An arginine stands out among the leucines, alanines and tryptophans of our site, a largely helical surface on an HTH AraC/XylS-type domain-containing protein from Roseobacteraceae. Its side chain offers both a hydrocarbon stem for packing and a charged tip for hydrogen bonding.

The target sequence: MHRRIDVAELAALAGLSESWLTRAFKQSLGTTPQRWLTQLRVEAAMGLMTDTPMGLAEIAAAVGFADQAHLTRAFRAAQGETPGAWRKARTRVIASNHGSLVQERP

The starting binder, a nanobody (VHH): QVQLQESGGGLEQPGGSLRLSCATSGVSLIALVIGWYRQAPGKQRELVATFAGYRKLYYADFVEGRFTISRDNAKNTVYLQMNGLRPEDTAVYYCHAIRLAAFLTGVEHYWGQGTQVTVSS

Modelled complex:
């Protein structure tokens, strides 16, 4: 994604009013809408790297980066290392699908 | 294609509790902005709670700490635990999602069919 995100688009994306979204960003997050969305995408990429065998190019597309290079730049800016290095360091911590579950059971 | 199916609505007494579930398919929850809206008769649809991405939670002011949104990524399911129910909580509750990739493909809103919550007066 290479164009500037305006507040109306982000509100539509999140299903929120413009005024509420603007207040939430300034009050709760201390960030701009563009940085907030990039942070969400980096965090989602981390989750997919941990929980699935998806390749980095596929992950970039799924979370909304233009390509793997875009994911790599955003990820390095946020985490201090490349996605590949981050994933390699953490492959040993991928829990089984049947490990301790956070289950709020009916 | 993203599909959303709500369950868990019903009739409850004031002060009671309900737990709504939204089962999702077609995409991992991790790749969604997902949450709950409600619409009472004669009123506009309004946001109740949402996961904005992986871990960020937002609640409407009227929730007043009574509702908790949560998710189970392994089950691809989002929950709304509703405690301290009041008659004004009576509404159809909708699961709603947008893909994080929306700006590459255009914003598309996904809605469930809704589940009725009725709190007796």
């Amino acid at each position: 994604m290479h164009r500037r995100i305006d507040v109306a688009e982000l509100a539509a994306l999140a299903g929120l009013s413009e005024s509420w979204l603007t207040r939430a960003f300034k009050q709760s997050l201390g960030t701009t809408p563009q940085r907030w969305l990039t942070q969400l995408r980096v965090e989602a990429a981390m989750g997919l790297m941990t929980d699935t065998p998806m390749g980095l190019a596929e992950i970039a597309a799924a979370v909304g980066f233009a390509d793997q290079a875009h994911l790599t730049r955003a990820f390095r800016a946020a985490q201090g290392e490349t996605p590949g290095a981050w994933r390699k360091a953490r492959t040993r911590v991928i829990a089984s699908n049947h490990g301790s579950l956070v289950q709020e059971r009916p | 294609q993203v599909q959303l199916q709500e369950s868990g609505g019903g009739l409850e007494q004031p002060g009671g509790s309900l737990r709504l579930s939204c089962a999702t398919s077609g995409v991992s929850l991790i790749a969604l902005v997902i949450g709950w809206y409600r619409q009472a008769p004669g009123k506009q649809r309004e946001l109740v709670a949402t996961f904005a991405g992986y871990r960020k939670l937002y609640y409407a002011d009227f929730v007043e700490g009574r509702f908790t949104i949560s998710r189970d990524n392994a089950k691809n399911t989002v929950y709304l635990q509703m405690n301290g129910l009041r008659p004004e909580d009576t509404a159809v509750y909708y699961c709603h999602a947008i893909r994080l990739a929306a700006f590459l493909t255009g914003v598309e809103h996904y809605w469930g069919q809704g589940t009725q919550v009725t709190v007796s007066s």

Residues are numbered sequentially along each chain, without an antibody scheme. All structures here are computed, and each verdict on binding is a prediction drawn from them, with nothing measured.

At the start, the backbone of binder Leu100 in CDR3 hydrogen-bonds to that arginine, target Arg41, while its side chain rests against target Leu40 and Val63. In CDR1, binder Ile30 covers target Ala44, Gly47, Leu48 and Asp51. CDR2 meets target Trp20, Leu40 and Gly47, and the framework's Tyr37 hydrogen-bonds to the backbone of target Gly15. Each trial alters the best design so far, which we call the parent.

## Trial 1: Three aromatics

Should Y58L/Y59Q/F103D be adopted, the target is predicted to be held far more weakly. In the parent's CDR2, Tyr58 lies against target Trp20 and Tyr59 grazes it, while Phe103 in CDR3 meets target Ile5 and Leu37. The variant cannot be placed reliably, so we have no new contacts to read. Removing three rings from hydrophobic neighbors is plausibly costly, but we cannot divide the blame. The parent stays.

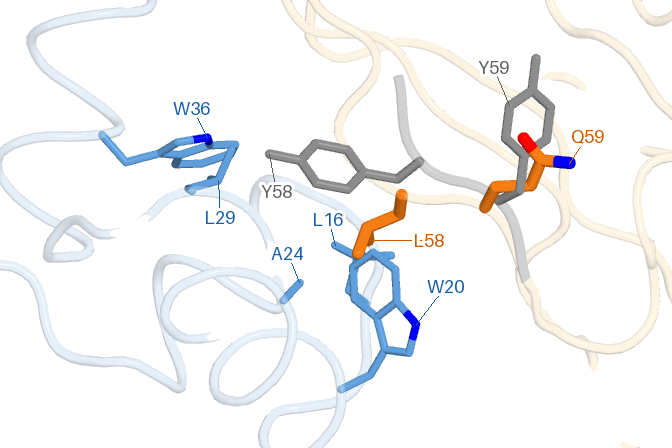
Y58L/Y59Q near target Leu16, Trp20 and Trp36, with old side chains gray, new ones orange and target residues blue. Each close-up shows one of several predicted models, with close polar atoms joined by dashes; some don't hold up in repeat predictions, and the text doesn't count them.

## Trial 2: A charge at 103

The predicted effect of F103E on binding is about neutral. Binder Glu103 gives up the ring's contacts with target Ile5 and Leu37 and finds no lasting partner, as we might expect of a carboxylate beside nonpolar groups. The binder shifts, however, and its Leu104 picks up target Ile5 and Leu13, which may compensate. We keep the parent, noting that its ring at 103 appears dispensable.

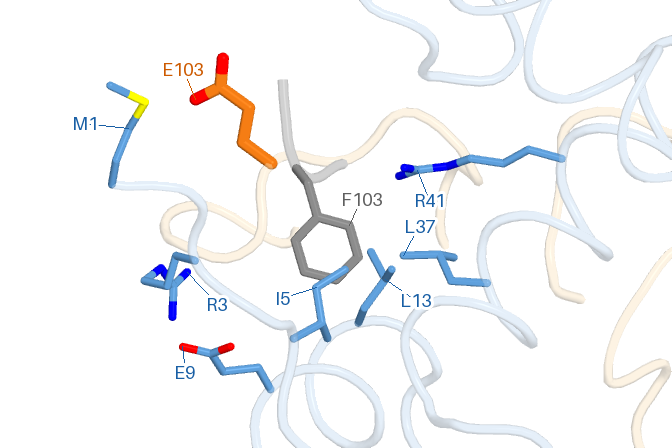
F103E beside target Ile5, Leu13, Leu37 and Arg41.

## Trial 3: Positions 98 and 101

For the I98M/A101I variant, predicted affinity declines. In the parent's CDR3, Ile98 sits against target Leu13, and Ala101 skims target Arg41 and the stretch from Ala61 to Gly64. No dependable arrangement emerges for the variant. Isoleucine may crowd the space around the alanine, or flexible methionine may fit less well at 98. Neither change is kept.

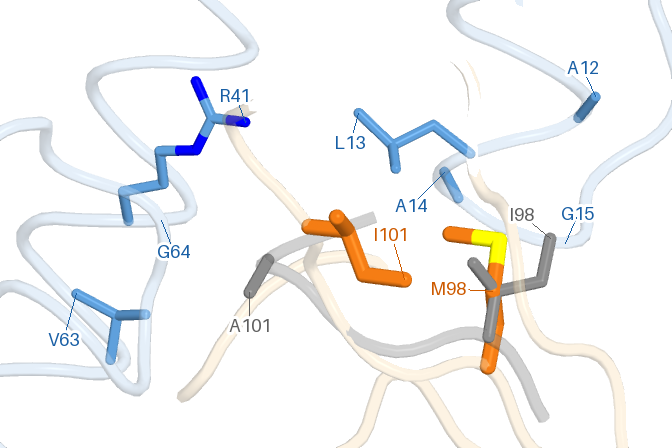
I98M/A101I with target Leu13, Ala14, Arg41 and Val63.

## Trial 4: An isomer at 30

With I30L adopted, we expect the target to be held more tightly. Binder Ile30 contacts target Ala44, Gly47, Leu48 and Asp51; after a shift in pose, Leu30 retains only Gly47 and Leu48. Notice that a better design need not touch more residues. Moving the branch point away from the backbone may let CDR1 settle more comfortably, though the contacts alone do not explain the gain. This variant becomes the parent.

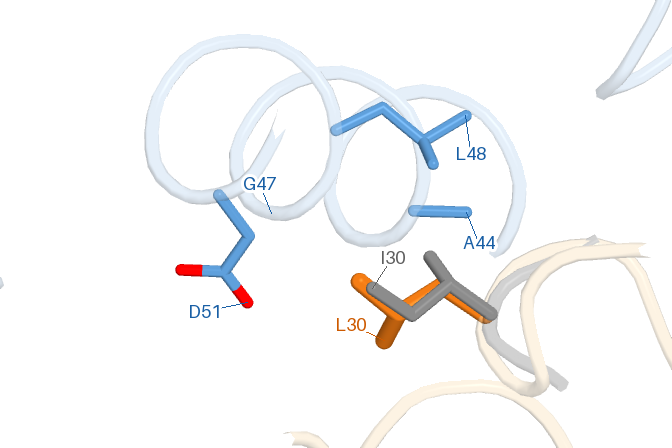
I30L next to target Ala44, Gly47, Leu48 and Asp51.

## Trial 5: Positions 54 and 101

The computed effect of Y54T/A101I on binding is strongly detrimental. Both parent residues make only glancing contacts, Tyr54 in CDR2 with target Glu43 and Gly47, and Ala101 with target Arg41 and Ala61 through Gly64. The variant has no trustworthy placement. A101I has now appeared in two setbacks, which casts suspicion on bulk there without isolating it. The parent is unchanged.

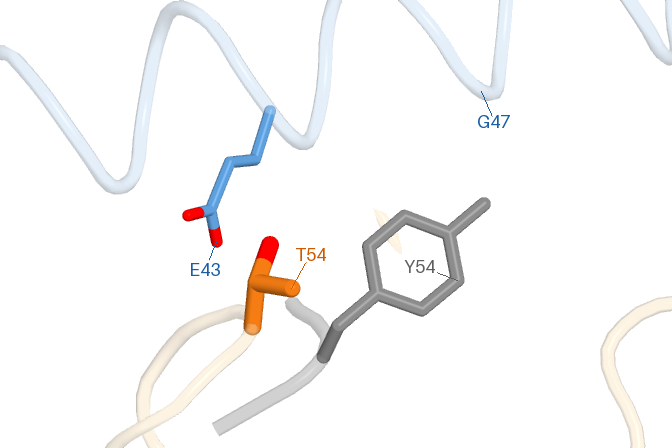
Y54T near target Glu43 and Gly47.

## Trial 6: Two CDR3 leucines

For the L100F/L104M variant, modeled affinity falls sharply. The parent's Leu100 bonds through its backbone to target Arg41 and nestles against that residue and target Val63, while its Leu104 meets target Gly64 and Phe65. Where the variant sits is uncertain. Both replacements are hydrophobic, so the likelier problem is shape, perhaps a rigid ring where a compact branch fits. Both leucines stay.

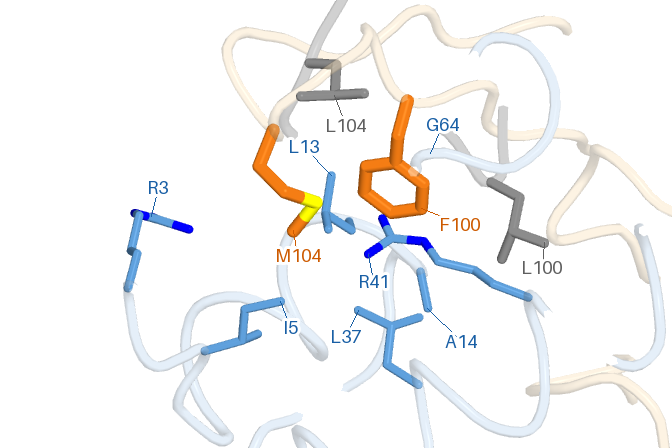
L100F/L104M among target Ile5, Leu37, Arg41 and Gly64.

## Trial 7: Positions 55 and 57

Should R55Y/L57I be adopted, the target is expected to be held more weakly. In CDR2, the parent's Arg55 lies along target Leu40 and Glu43 and forms a salt bridge with the glutamate. Uncharged Tyr55 merely brushes that glutamate. Binder Leu57 contacts target Trp36, whereas Ile57 has no consistent partner. Either the lost charge pair or the lost packing could explain the decline, and we retain the parent.

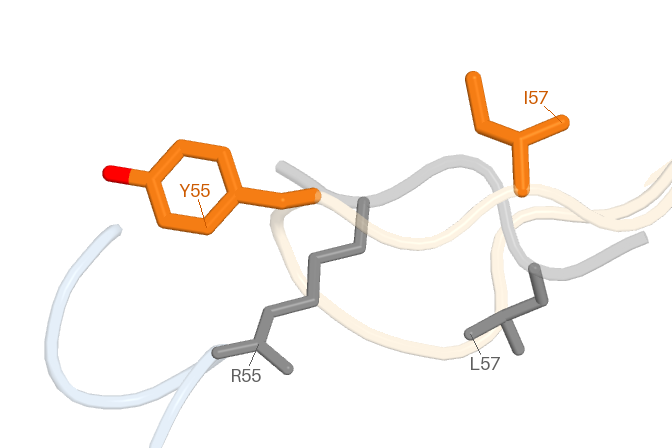
R55Y/L57I, with no target residue near enough to be drawn.

## Trial 8: Valine at 101

The effect of A101V on binding is predicted to be detrimental. Binder Val101 presses against target Gly64, which alanine only skims, and the pose moves. Binder Phe103 gains target Trp36, and binder Leu104 trades target Gly64 for Leu37. Meanwhile, binder Arg55 and Val107 lose their packing with target Leu40 and Leu13, respectively.

Because this change comes alone, it is good evidence that 101 prefers a small residue. A light contact does not always mean there is room to fill. Ala101 stays.

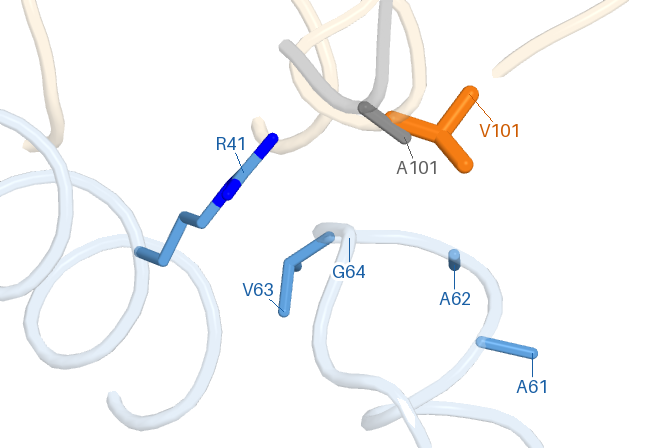
A101V beside target Arg41 and Ala61 through Gly64.

## Trial 9: Positions 28 and 100

For the S28L/L100W variant, predicted affinity declines steeply. The parent's Ser28 in CDR1 just reaches target Leu48, while its Leu100 engages target Arg41 and Val63. The variant yields no reliable complex. A large indole may disturb the backbone hydrogen bond to the arginine, consistent with trial 6, although Leu28 could also contribute. We discard both changes.

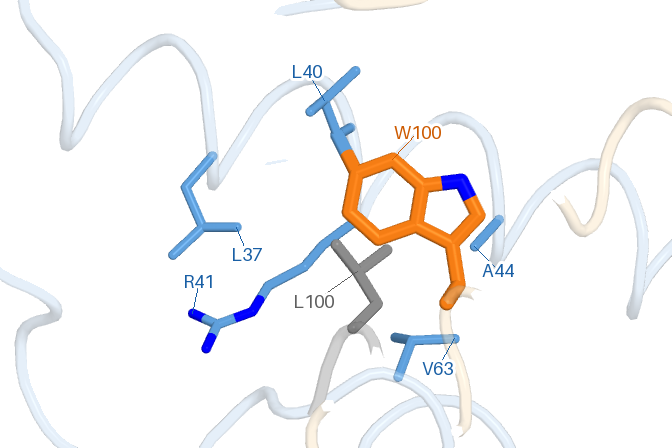
L100W with target Leu37, Leu40, Arg41, Ala44 and Val63.

## Trial 10: Positions 30 and 55

If L30E/R55Y is adopted, the predicted hold on the target is far weaker. The parent uses Leu30 to cover target Gly47 and Leu48, and Arg55 to pair with target Glu43. The variant's position is unresolved. Besides removing that charge pair, it puts a carboxylate where the parent faces a nonpolar patch near target Asp51, so desolvation and repulsion may both count against it. The parent stands.

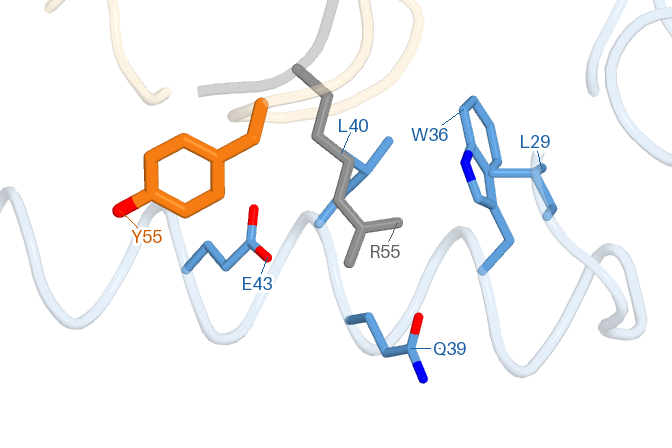
R55Y near target Trp36, Gln39, Leu40 and Glu43.

## Trial 11: Shorter CDR3 side chains

The modeled effect of I98V/L104A on binding is roughly neutral. Binder Ile98 contacts target Leu13 and Ala14, and Val98 keeps only the leucine. Binder Leu104 lies against target Gly64 and Phe65, whereas Ala104 hardly reaches the glycine. Trimming both costs little, suggesting that these contacts bear little of the load. With no clear gain, we keep the parent.

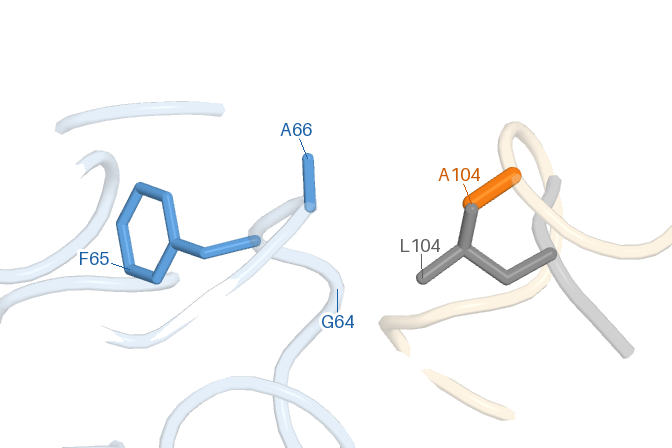
L104A next to target Gly64, Phe65 and Ala66.

## Trial 12: Positions 28 and 98

For the S28P/I98T variant, computed affinity improves. Binder Pro28 turns serine's faint contact with target Leu48 into real packing, and its ring may also stiffen CDR1. Binder Thr98 lets go of target Leu13 and Ala14. Elsewhere in CDR3, Phe103 gains target Ala14, Leu16 and Trp20, while Leu104 loses target Gly64 and Val107 loses target Leu13. The benefit could arise in either loop, and both changes enter the parent.

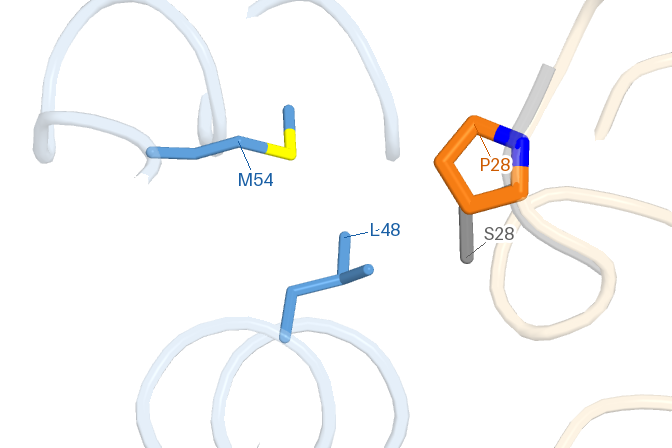
S28P beside target Leu48 and Met54.

## Trial 13: Positions 55, 100 and 103

Should R55K/L100F/F103M be adopted, the target is predicted to be held much more weakly. Binder Lys55 leans on target Leu40 and, despite its charge, lacks arginine's salt bridge to target Glu43. Binder Phe100 preserves leucine's contacts, including the hydrogen bond, and adds target Ala44. Binder Met103 meets target Ile5 and Arg41, leaving the patch that phenylalanine covers: target Ala14, Leu16, Trp20, Trp36 and Leu37.

The pose shifts, gaining contacts with target Ala14 and Leu16 elsewhere but losing some CDR2 packing and a salt bridge between binder Asp61 and target Arg23. A ring can thus be accommodated at 100, though possibly at a cost to the rest of the interface. None of the changes is kept.

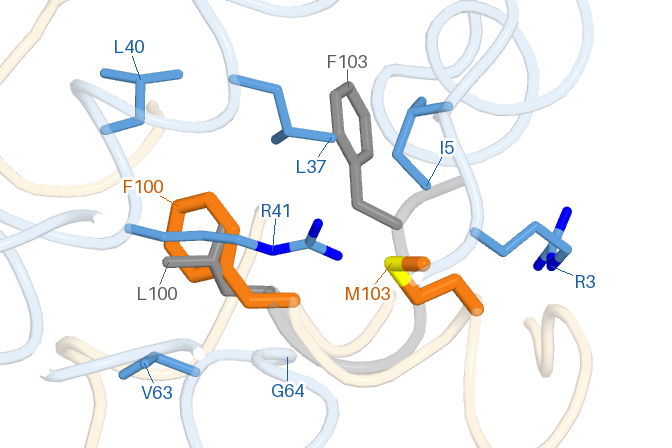
L100F/F103M among target Ile5, Leu37, Leu40, Arg41 and Val63.

## Trial 14: A change in each CDR

The predicted effect of L30Y/Y54P/F103I on binding is favorable. Binder Tyr30 keeps leucine's contacts with target Gly47 and Leu48 and extends to target Asp51, forming a hydrogen bond. A ring tipped with a hydroxyl seems well suited to a nonpolar patch with an acidic edge. Binder Pro54 gives up tyrosine's contact with target Gly47 and grazes Glu43, while binder Ile103 retains just target Ala14 and Leu37.

Binder Lys56 now lies along target Trp36 and Leu40 and forms a salt bridge with Glu43. Binder Leu57 releases both target tryptophans, and binder Ala31 leaves target Ala62. We cannot credit any one change, and all three pass into the parent.

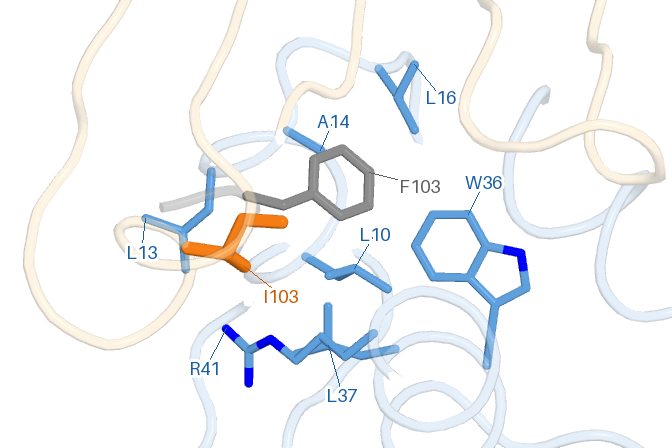
F103I with target Ala14, Leu16, Trp36 and Leu37.

## Trial 15: Positions 33 and 52

For the V33I/A52F variant, predicted affinity holds about steady. Binder Ile33 in CDR1, like valine, only brushes target Ala14. In CDR2, Phe52 keeps alanine's contact with target Leu40 and adds target Trp20 and Trp36. The backbone of binder Ile103 gains a hydrogen bond to target Arg41, but binder Lys56 loses target Trp36. The ring may simply take over surface that the lysine already covers. The parent remains.

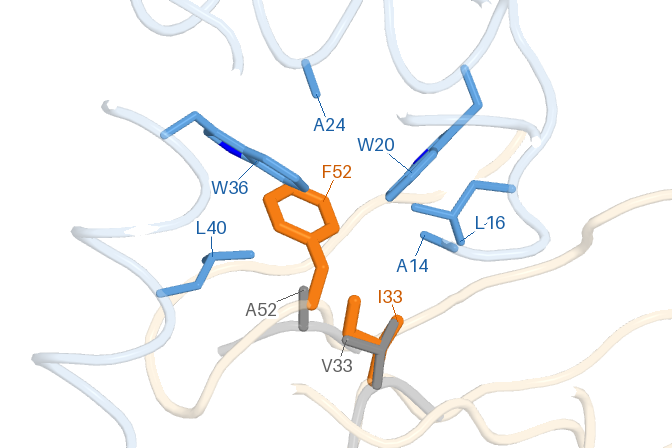
V33I/A52F near target Ala14, Trp20, Trp36 and Leu40.

## Trial 16: Positions 33 and 108

With V33I/E108G adopted, the target is expected to be held more tightly. Binder Ile33 extends valine's light touch on target Ala14 to Leu16 and Leu40. Position 108 in CDR3 has no persistent target contact as either glutamate or glycine. Its neighbors do respond: binder His109 gains a hydrogen bond to the backbone of target Leu13, while binder Val107 loses contact with that residue.

Glycine may free the loop to rearrange. Still, V33I has a different partner here than in trial 15, so neither change is isolated. Both are carried forward.

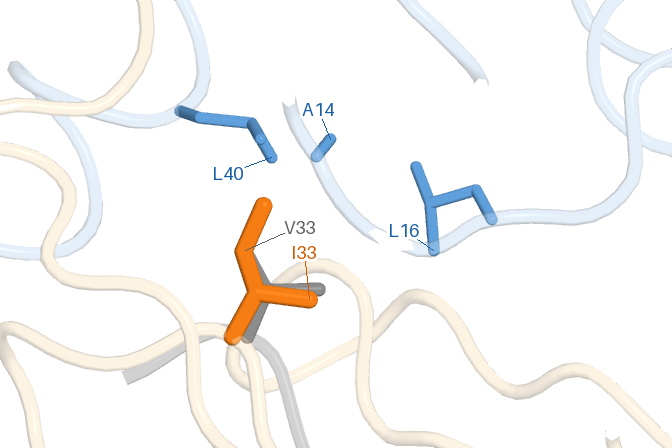
V33I beside target Ala14, Leu16 and Leu40.

## Trial 17: Positions 30 and 57

The computed effect of Y30S/L57M on binding is severely detrimental. The parent's Tyr30 spans target Gly47, Leu48 and Asp51 and hydrogen-bonds to the aspartate, whereas its Leu57 only grazes target Trp20. The variant cannot be positioned with confidence. Serine keeps a hydroxyl but lacks the ring's reach and surface, making it the likelier cause, though Met57 is not cleared. We keep the parent.

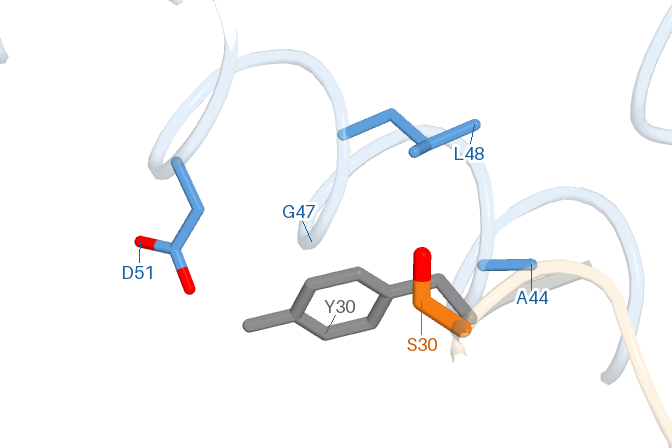
Y30S next to target Ala44, Gly47, Leu48 and Asp51.

## What this target wants

The best design is that of trial 16, which carries S28P/I30Y/V33I/Y54P/I98T/F103I/E108G relative to the start. It is predicted to bind far better than the starting nanobody, and its interface is modeled with confidence.

Its sequence: QVQLQESGGGLEQPGGSLRLSCATSGVPLYALIIGWYRQAPGKQRELVATFAGPRKLYYADFVEGRFTISRDNAKNTVYLQMNGLRPEDTAVYYCHATRLAAILTGVGHYWGQGTQVTVSS

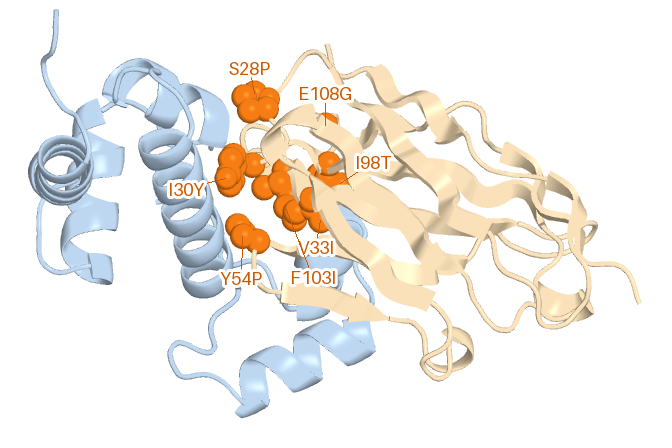
The whole final complex, with the target pale blue, the binder pale orange and side chains that differ from the start as orange spheres.

The predictions favor well-fitted hydrophobic contacts supported by a few polar links. In CDR1, they favor proline at 28 against target Leu48 and a substantial nonpolar surface at 30, either leucine or, in the best design, a tyrosine that also bonds to target Asp51. In CDR2, they favor a positive side chain that reaches target Glu43, first Arg55 and later Lys56. Binder Ala52, Lys56 and Tyr58 together cover the surface around target Trp20 and Trp36.

In CDR3, the preferred pairing is Leu100, set against target Leu40, Arg41 and Val63, followed by a small Ala101. Positions 98, 103 and 104 appear more forgiving, with binder Ile103 and Leu104 ending up on target Leu37. Binder His109, Thr98 and Tyr37 hydrogen-bond to the target backbone at Leu13, Ala14 and Gly15, respectively, and the framework's Leu47 covers target Leu16 and Ser17.

The predictions argue against branched residues at binder position 101, aromatic rings at 100, glutamate or serine at 30, and leaving target Glu43 without a charged partner. Only the warning about 101 is backed by a change tested alone; the others are inferred from changes made together.